The target is an anti-sigma factor from Actinomycetota, or possibly one domain of it. The site is a mostly helical surface where acidic side chains lie beside a hydrophobic patch.

Target sequence: MDEVKLTLPATPDFIRLARLTASGLASRMGFTVDEVEDLRLAIDELCFALTGNPPPSGTVELRYQLDGGALVIEGVGHFNGKASLPLTLTDLSERILDALVDEHELLADSGEPRFRLLKNRHTTA

The binder is a nanobody, starting from this sequence: DVQLVESGGGLVQPGGSLRLSCAASGFTSSLRVMGWFRQAPGKEREFIGAIILSIGLPFYAVSVKGRFTISRDNSKNTLYLQMNSLRPEDTAVYYCAAGDIPPGFRPEFFDYWGQGTLVTVSS

Structure prediction before any mutation:
Amino acid sequence: MDEVKLTLPATPDFIRLARLTASGLASRMGFTVDEVEDLRLAIDELCFALTGNPPPSGTVELRYQLDGGALVIEGVGHFNGKASLPLTLTDLSERILDALVDEHELLADSGEPRFRLLKNRHTTA
Amino acid sequence: DVQLVESGGGLVQPGGSLRLSCAASGFTSSLRVMGWFRQAPGKEREFIGAIILSIGLPFYAVSVKGRFTISRDNSKNTLYLQMNSLRPEDTAVYYCAAGDIPPGFRPEFFDYWGQGTLVTVSS
Repeated sequence: MDEVKLTLPATPDFIRLARLTASGLASRMGFTVDEVEDLRLAIDELCFALTGNPPPSGTVELRYQLDGGALVIEGVGHFNGKASLPLTLTDLSERILDALVDEHELLADSGEPRFRLLKNRHTTA
Repeated sequence: DVQLVESGGGLVQPGGSLRLSCAASGFTSSLRVMGWFRQAPGKEREFIGAIILSIGLPFYAVSVKGRFTISRDNSKNTLYLQMNSLRPEDTAVYYCAAGDIPPGFRPEFFDYWGQGTLVTVSS
């Protein structure tokens, strides 16, 4: 099982590394160009939902898990103070994510907001 | 290096229809999302709808859902906005926008913008 962990400052410049890492891993796993681009959009959507704009001070911890033909990405916000409460996806963001990935989730329980996404590599082809 | 040119704006009566076009040229292979925004005088730029090019699936703002339709002609690299059942509150300058990764389809994340085309809905 291959796994990558990142801890990034919760700033837009550093959050872009989450997308770059996802692209590199998905390409290595044999995802198509379109699937990689869909994944890039999805992770940015969830990272934006996690941090808001402007992002709070603190860090985002990301975990990428390569599981057969699936890429699972989890993010946890470790923010100083209480940012916007509660975190929710807009209807538009929900529809965008439903179109881009196979599973997605945004949770704000236990005081630390987090997300998870899963994208299957389409087919063995 | 991407240019977007809107056309098709004009004056129309309430209940009428109008079709806007957005011709894209230049290095368009880098684009992943194209969409429409509008801006009424004194208001902020409002999301109307967008299409994710890889899957061809359009998304619409609630305010226009069921009345407006986005479509695309890949052979002409053109995005369309069909506007039906127009209302006076639809009066605005309509902008075509395009980009790589615009989270939430927020206007500040689109890389390229057209000059806008004016739509006036008035009795």

Numbering is sequential along each chain, not by an antibody scheme. The target's acidic stretch runs from Asp34 to Glu45, with Arg19 and Arg40 alongside, and its hydrophobic patch includes Leu41, Phe48, Leu92 and Ile96. All structures and outcomes here are computed predictions, not measurements. Each mutant alters the binder and is compared with the template, the best design so far.

Does changing Arg32 to Gln and Glu108 to Thr make the binder stickier? Arg32 in CDR1 forms a salt bridge with target Glu37, while Glu108 in CDR3 grazes target Asn53.

Result: No, it is predicted to be less sticky. Gln32 hydrogen-bonds to Glu37, and Thr108 makes no lasting contact. Losing the charge pair may be the cost.

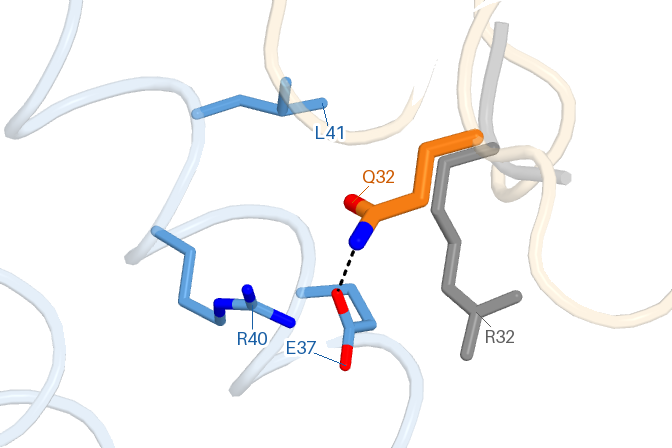
Arg32 to Gln near target Glu37, Arg40 and Leu41, with the old side chain gray, the new one orange and target residues blue. Here and below, any dashes link polar atoms that lie close in one sampled model; the description keeps to bonds found in a majority of the models.

Does changing Val33 to Ile and Phe109 to Val sacrifice binding strength? Val33 in CDR1 has no steady partner, and Phe109 in CDR3 rests against target Phe48.

Result: Yes, much predicted strength is sacrificed. No reliable pose emerges, though valine is plausibly too short to reach Phe48.

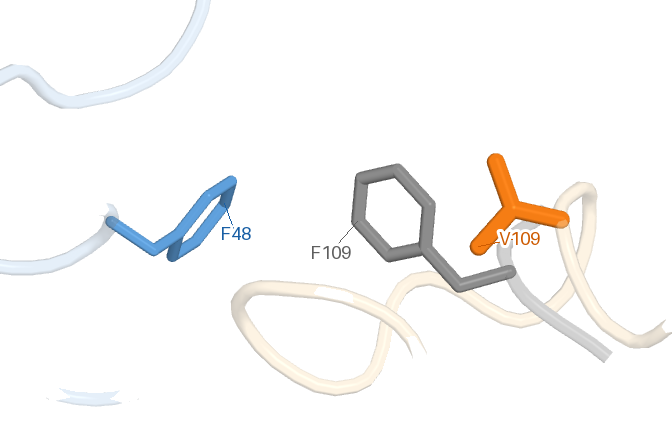
Phe109 to Val beside target Phe48, laid onto the template's pose.

Would changing Phe105 to His hurt the binder's grip? This CDR3 ring lies against target Leu92 and Ile96.

Result: Yes, it is expected to weaken binding greatly. The mutant cannot be placed with confidence. A more polar ring probably suits these two hydrophobic partners poorly.

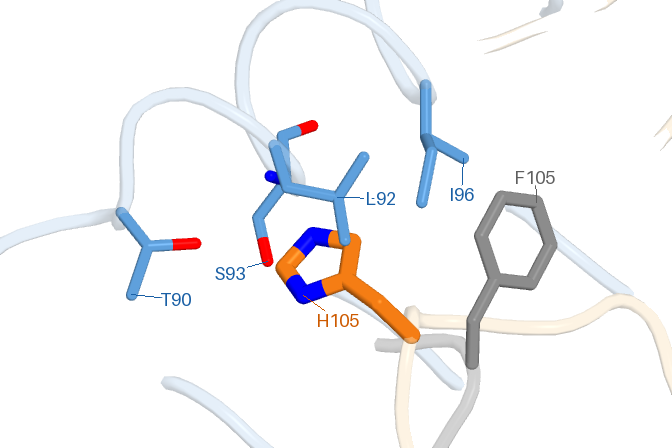
Phe105 to His near target Leu92, Ser93 and Ile96, laid onto the template's pose.

How does a mutant with Leu57 to Thr, Pro58 to Thr and Ile101 to Trp compare in affinity? In CDR2, Leu57 brushes target Ala99 and Pro58 has no steady contact. Ile101 in CDR3 meets target Arg19, Leu41 and Asp44.

Result: It is predicted to outperform the template, and replaces it. Trp101 lies against target Arg40, Leu41 and Asp44, while the threonines add no contacts. The gain could come from altered packing or loop shape, and no one change can take the credit.

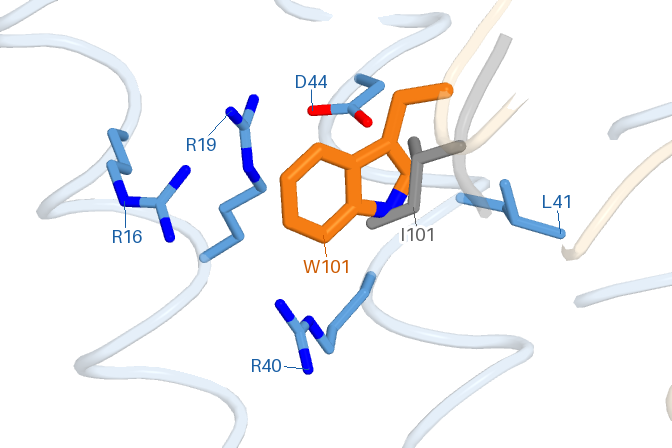
Ile101 to Trp among target Arg19, Arg40, Leu41 and Asp44.

Would Ile52 to Leu and Ile55 to Arg make the binder better? Both are in CDR2, where Ile52 contacts target Leu41 and Ile55 only skims target Asp38, Ala99 and Leu100.

Result: Probably, yes, by prediction, and both changes are carried forward. Leu52 keeps the Leu41 contact, while Arg55 lies along target Asp34 and forms a salt bridge with Asp38. A positive charge facing this acidic stretch is the likeliest benefit, though it is not tested alone.

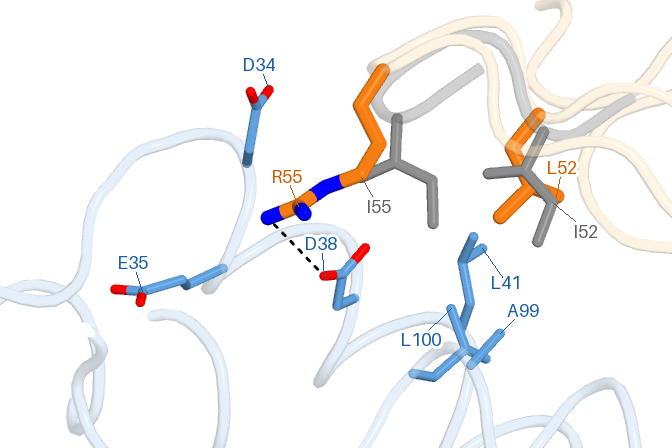
Ile55 to Arg and Ile52 to Leu near target Asp34, Asp38 and Leu41.

Do Arg55 to Ala, Asp100 to Pro and Gly104 to Lys strengthen or weaken the complex? Arg55 pairs with target Asp38. In CDR3, Asp100 pairs with target Arg19, and the Gly104 backbone hydrogen-bonds to target Glu45.

Result: They weaken the modelled complex severely, leaving no dependable pose. Two salt-bridging side chains are gone, and adding proline while replacing glycine may distort the loop.

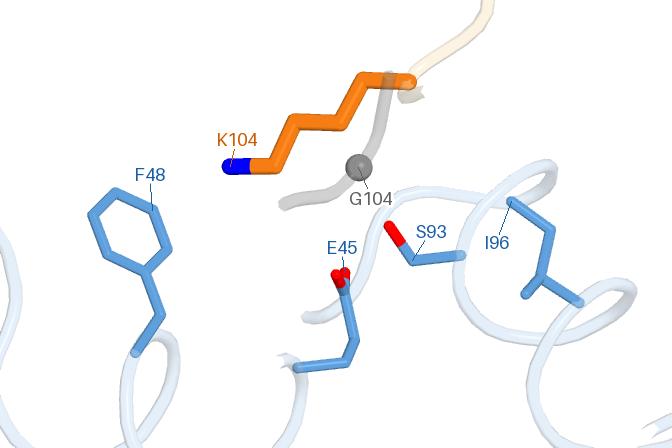
Gly104 to Lys near target Glu45, Phe48, Ser93 and Ile96.

Do Arg32 to Gln, Ser54 to Lys and Arg106 to Ile make the binder stickier? Arg32 pairs with target Glu37 but sits near the like-charged target Arg40. Ser54 in CDR2 grazes target Asp34 and Glu37, and Arg106 in CDR3 leans on target Phe48.

Result: No, the prediction is less sticky. Gln32 hydrogen-bonds to Glu37, Lys54 hardly reaches it, and Ile106 still meets Phe48. The lost salt bridge is again a reasonable suspect.

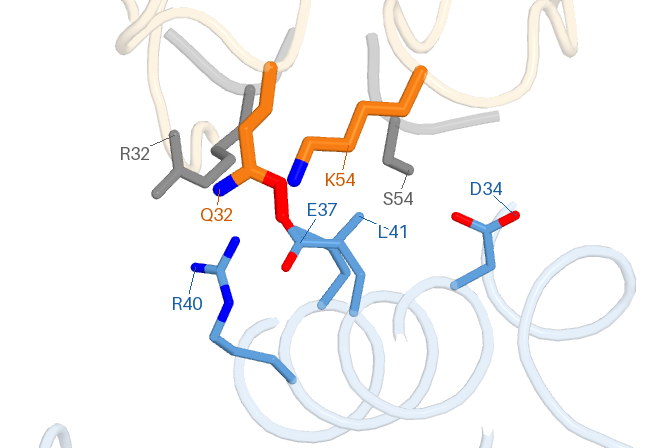
Arg32 to Gln and Ser54 to Lys near target Asp34, Glu37 and Arg40.

Do Phe105 to Leu and Phe109 to Ile sacrifice binding strength? Phe105 covers target Leu92 and Ile96, and Phe109 touches target Phe48 and Asn53.

Result: Yes, computed strength falls sharply. Leu105 keeps both partners, but Ile109 loses contact, and the backbone of binder Tyr60 loses its hydrogen bond to target Arg95. Being hydrophobic seems insufficient, and one or both positions may need the reach of a ring.

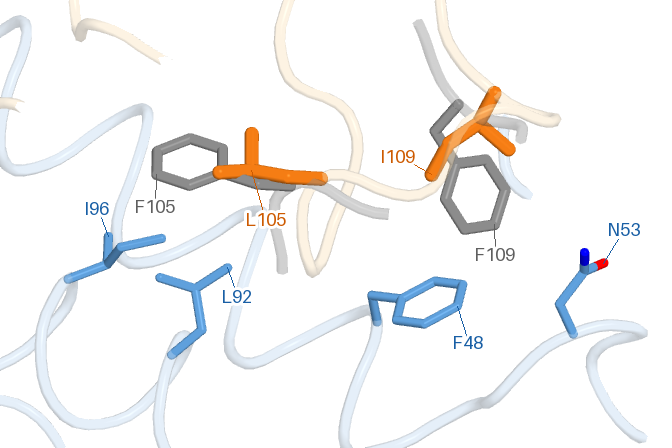
Phe105 to Leu and Phe109 to Ile with target Phe48, Asn53, Leu92 and Ile96.

Would Asp100 to Ser hurt the binder's grip? In the template, Asp100 forms a salt bridge with target Arg19.

Result: No, predicted binding holds about steady, and the template keeps Asp100. Ser100 merely brushes target Leu41. The bridge appears dispensable, perhaps because pairing the charges barely repays the cost of taking them from water.

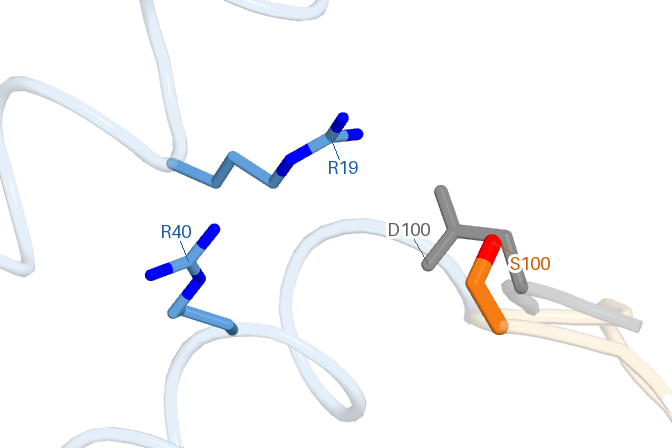
Asp100 to Ser near target Arg19 and Arg40.

How does a mutant with Arg55 to His, Thr57 to Ile and Phe59 to Leu compare in affinity? In CDR2, Arg55 engages target Asp34 and Asp38, Thr57 skims target Ala99, and Phe59 spans target Arg95, Ile96 and Ala99.

Result: Its predicted affinity falls short of the template's. His55 offers Asp38 a hydrogen bond in place of the salt bridge. Ile57 settles against Ala99 as Leu59 loses it, and binder Leu52 leaves target Leu41. Both the lost charge and the lost ring may matter.

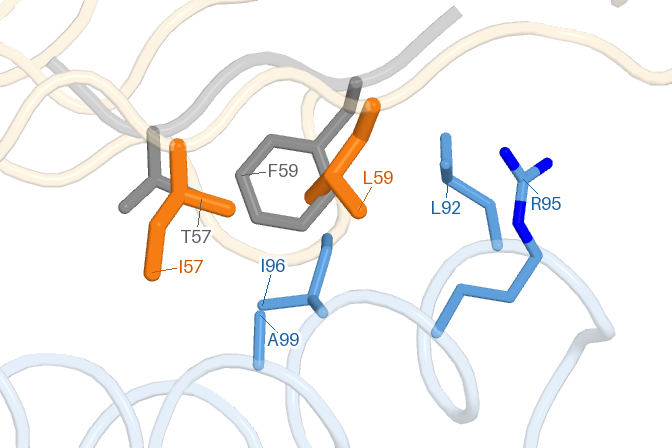
Phe59 to Leu and Thr57 to Ile near target Arg95, Ile96 and Ala99.

Would Thr57 to Phe, Phe59 to Val and Trp101 to Lys make the binder better? Thr57 grazes target Ala99, Phe59 covers target Arg95, Ile96 and Ala99, and Trp101 rests on target Leu41 and Asp44.

Result: Probably not; it looks far worse in the prediction. Phe57 reaches Arg95 and Ala99, while Val59 touches only target Leu92. Lys101 keeps the old partners but brings positive charge close to target Arg19 and Arg40, so repulsion may compound the loss of the Phe59 ring.

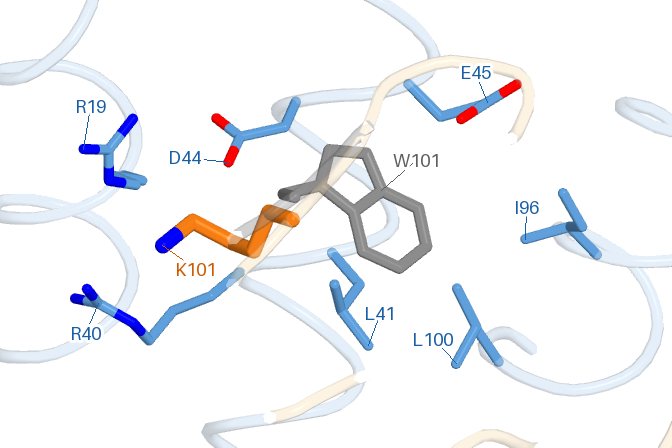
Trp101 to Lys among target Arg19, Arg40, Leu41 and Asp44.

Do Ser54 to Tyr, Arg55 to Leu and Phe105 to His strengthen or weaken the complex? Ser54 lightly touches target Asp34 and Glu37, Arg55 pairs with target Asp38, and Phe105 sits on target Leu92 and Ile96.

Result: They are predicted to weaken it greatly, and no trustworthy pose is found. His105 was already very damaging alone and could explain this, with the lost salt bridge possibly adding to it.

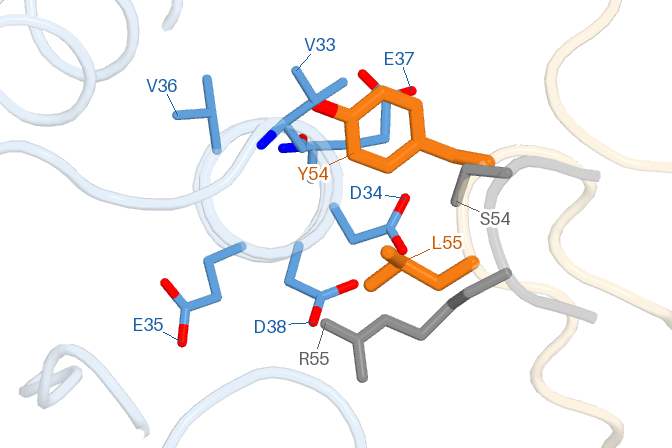
Arg55 to Leu and Ser54 to Tyr near target Asp34, Glu37 and Asp38, laid onto the template's pose.

Do Arg55 to Tyr, Arg106 to Leu and Phe109 to Tyr make the binder stickier? Arg55 engages target Asp34 and Asp38. Arg106 and Phe109 share target Phe48, with Phe109 also meeting target Asn53.

Result: No, it is modelled as less sticky. Tyr55 hydrogen-bonds to Asp38 and Tyr109 to Asn53, and both Phe48 contacts survive. The neutral hydrogen bonds apparently do not make up for the lost charge.

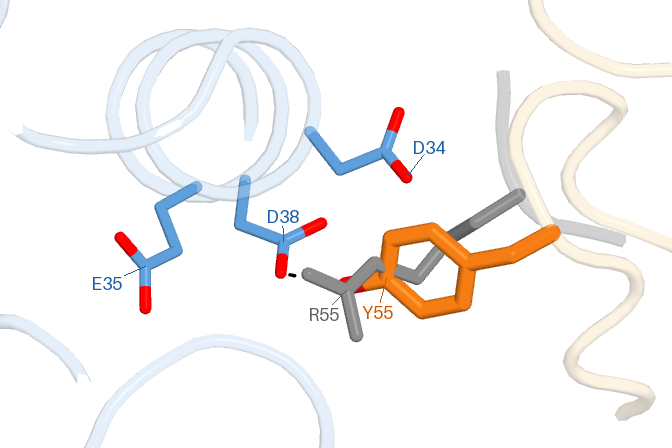
Arg55 to Tyr beside target Asp34, Glu35 and Asp38.

Do Arg32 to Glu, Phe59 to Thr and Arg106 to Met sacrifice binding strength? Arg32 pairs with target Glu37, Phe59 lies across target Arg95, Ile96 and Ala99, and Arg106 contacts target Phe48.

Result: Yes, the predicted loss is large, and the pose is too uncertain to read. Glu32 would probably repel Glu37, and threonine would cover less of the helix than phenylalanine.

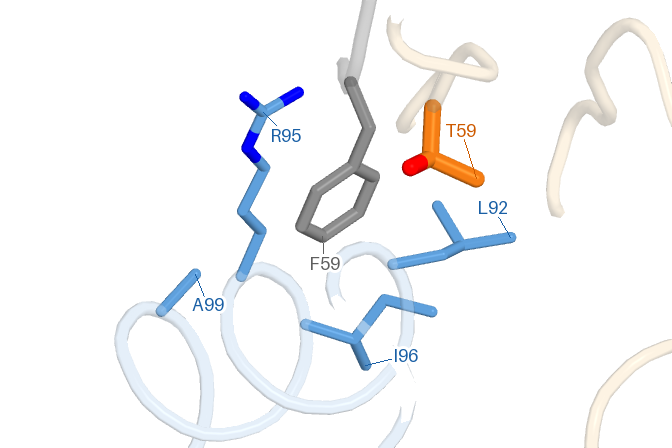
Phe59 to Thr near target Leu92, Arg95, Ile96 and Ala99.

Would Trp101 to Val hurt the binder's grip? The tryptophan presses against target Leu41 and Asp44.

Result: No, it is predicted to improve it, and this mutant becomes the template. Val101 has no steady contact itself, but binder Pro102 now meets target Leu41 and Ile96, and binder Pro103 gains Asp44. Binder Leu52 loses Leu41. The smaller side chain seems to let the neighbouring prolines settle onto the target.

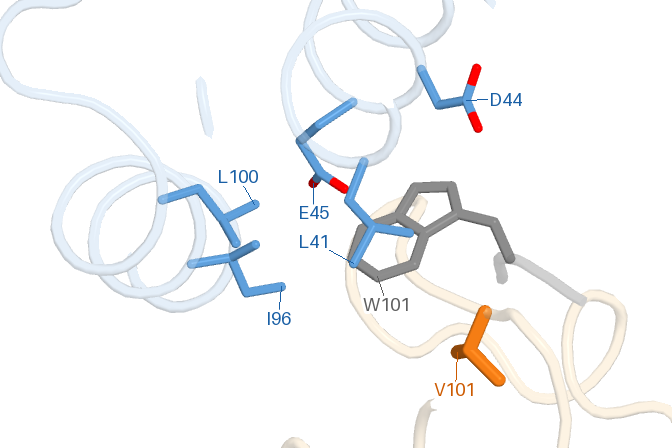
Trp101 to Val near target Leu41, Asp44 and Ile96.

How does a mutant with Thr57 to Leu and Val101 to Ile compare in affinity? Thr57 just reaches target Ala99, and Val101 has no regular partner.

Result: It falls short of the template in predicted affinity. Leu57 still only grazes Ala99. Ile101 touches target Arg19, Arg40, Leu41 and Asp44, and binder Leu52 and Phe109 regain contacts, yet binder Pro102 loses target Leu41 and Ile96. Seating that proline may matter more than adding contacts, although Leu57 could share the blame.

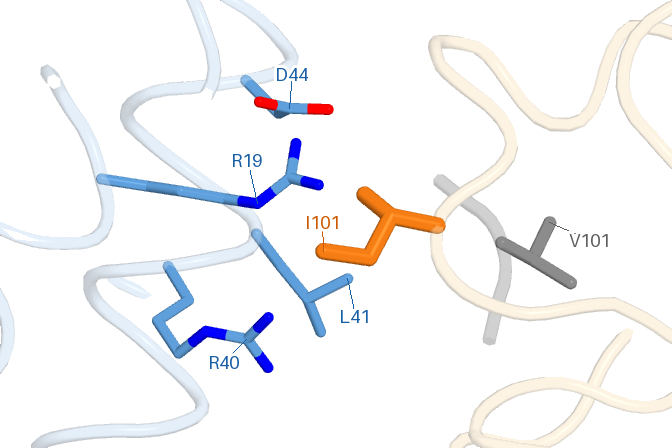
Val101 to Ile among target Arg19, Arg40, Leu41 and Asp44.

Would Ser29 to Phe and Pro102 to Leu make the binder better? Ser29 in CDR1 has no steady contact, while Pro102 nestles against target Leu41 and Ile96.

Result: Probably not; the prediction looks worse. Phe29 finds no partner, and Leu102 only brushes target Glu45. Binder Val101 gains target Asp44, but binder Asp100 loses a salt bridge with target Arg40. Proline's compact, rigid ring may be what fits the loop to this surface.

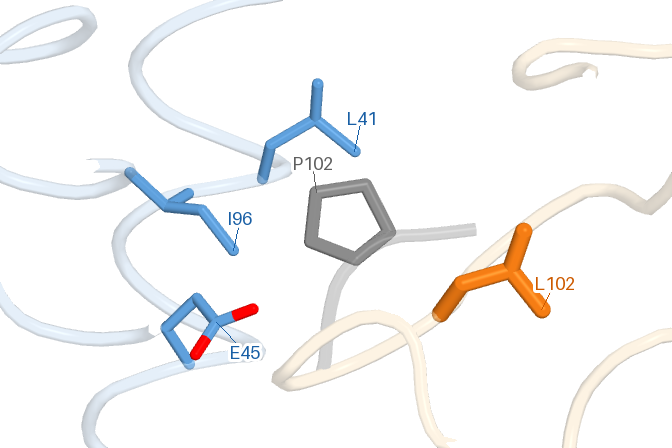
Pro102 to Leu near target Leu41, Glu45 and Ile96.

The best design overall carries Ile52 to Leu, Ile55 to Arg, Leu57 to Thr, Pro58 to Thr and Ile101 to Val. It is predicted to be far better than the start, with a confidently modelled interface.

Its sequence is: DVQLVESGGGLVQPGGSLRLSCAASGFTSSLRVMGWFRQAPGKEREFIGAILLSRGTTFYAVSVKGRFTISRDNSKNTLYLQMNSLRPEDTAVYYCAAGDVPPGFRPEFFDYWGQGTLVTVSS

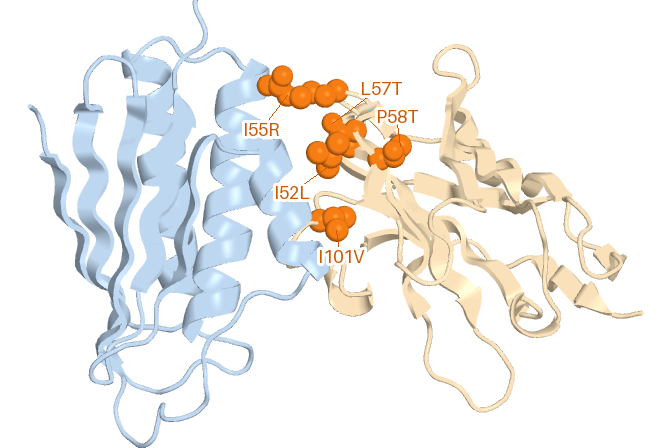
The whole final complex, with the target pale blue, the binder pale orange and side chains that differ from the start as orange spheres.

What does this target want from a binder? The predictions favor aromatic rings on its hydrophobic patch: binder Phe105 on target Leu92 and Ile96, Phe109 on target Phe48, and Phe59 across target Arg95, Ile96 and Ala99. Of these, only Phe105 is tested alone. Along the acidic stretch they favor arginines, with binder Arg55 pairing with target Asp38 and binder Arg32 lying against target Glu37.

In the binder's CDR3, they favor a small valine at 101, followed by prolines that lie on the target and by Gly104, whose backbone bonds to target Glu45. Binder Asp100 tolerates serine. The predictions argue against a polar ring at binder position 105 and extra bulk at 101. Less certainly, because the changes come in groups, they also disfavor smaller side chains at 59 and 109, losing positive charge at 32 or 55, placing it at 101, and replacing Pro102.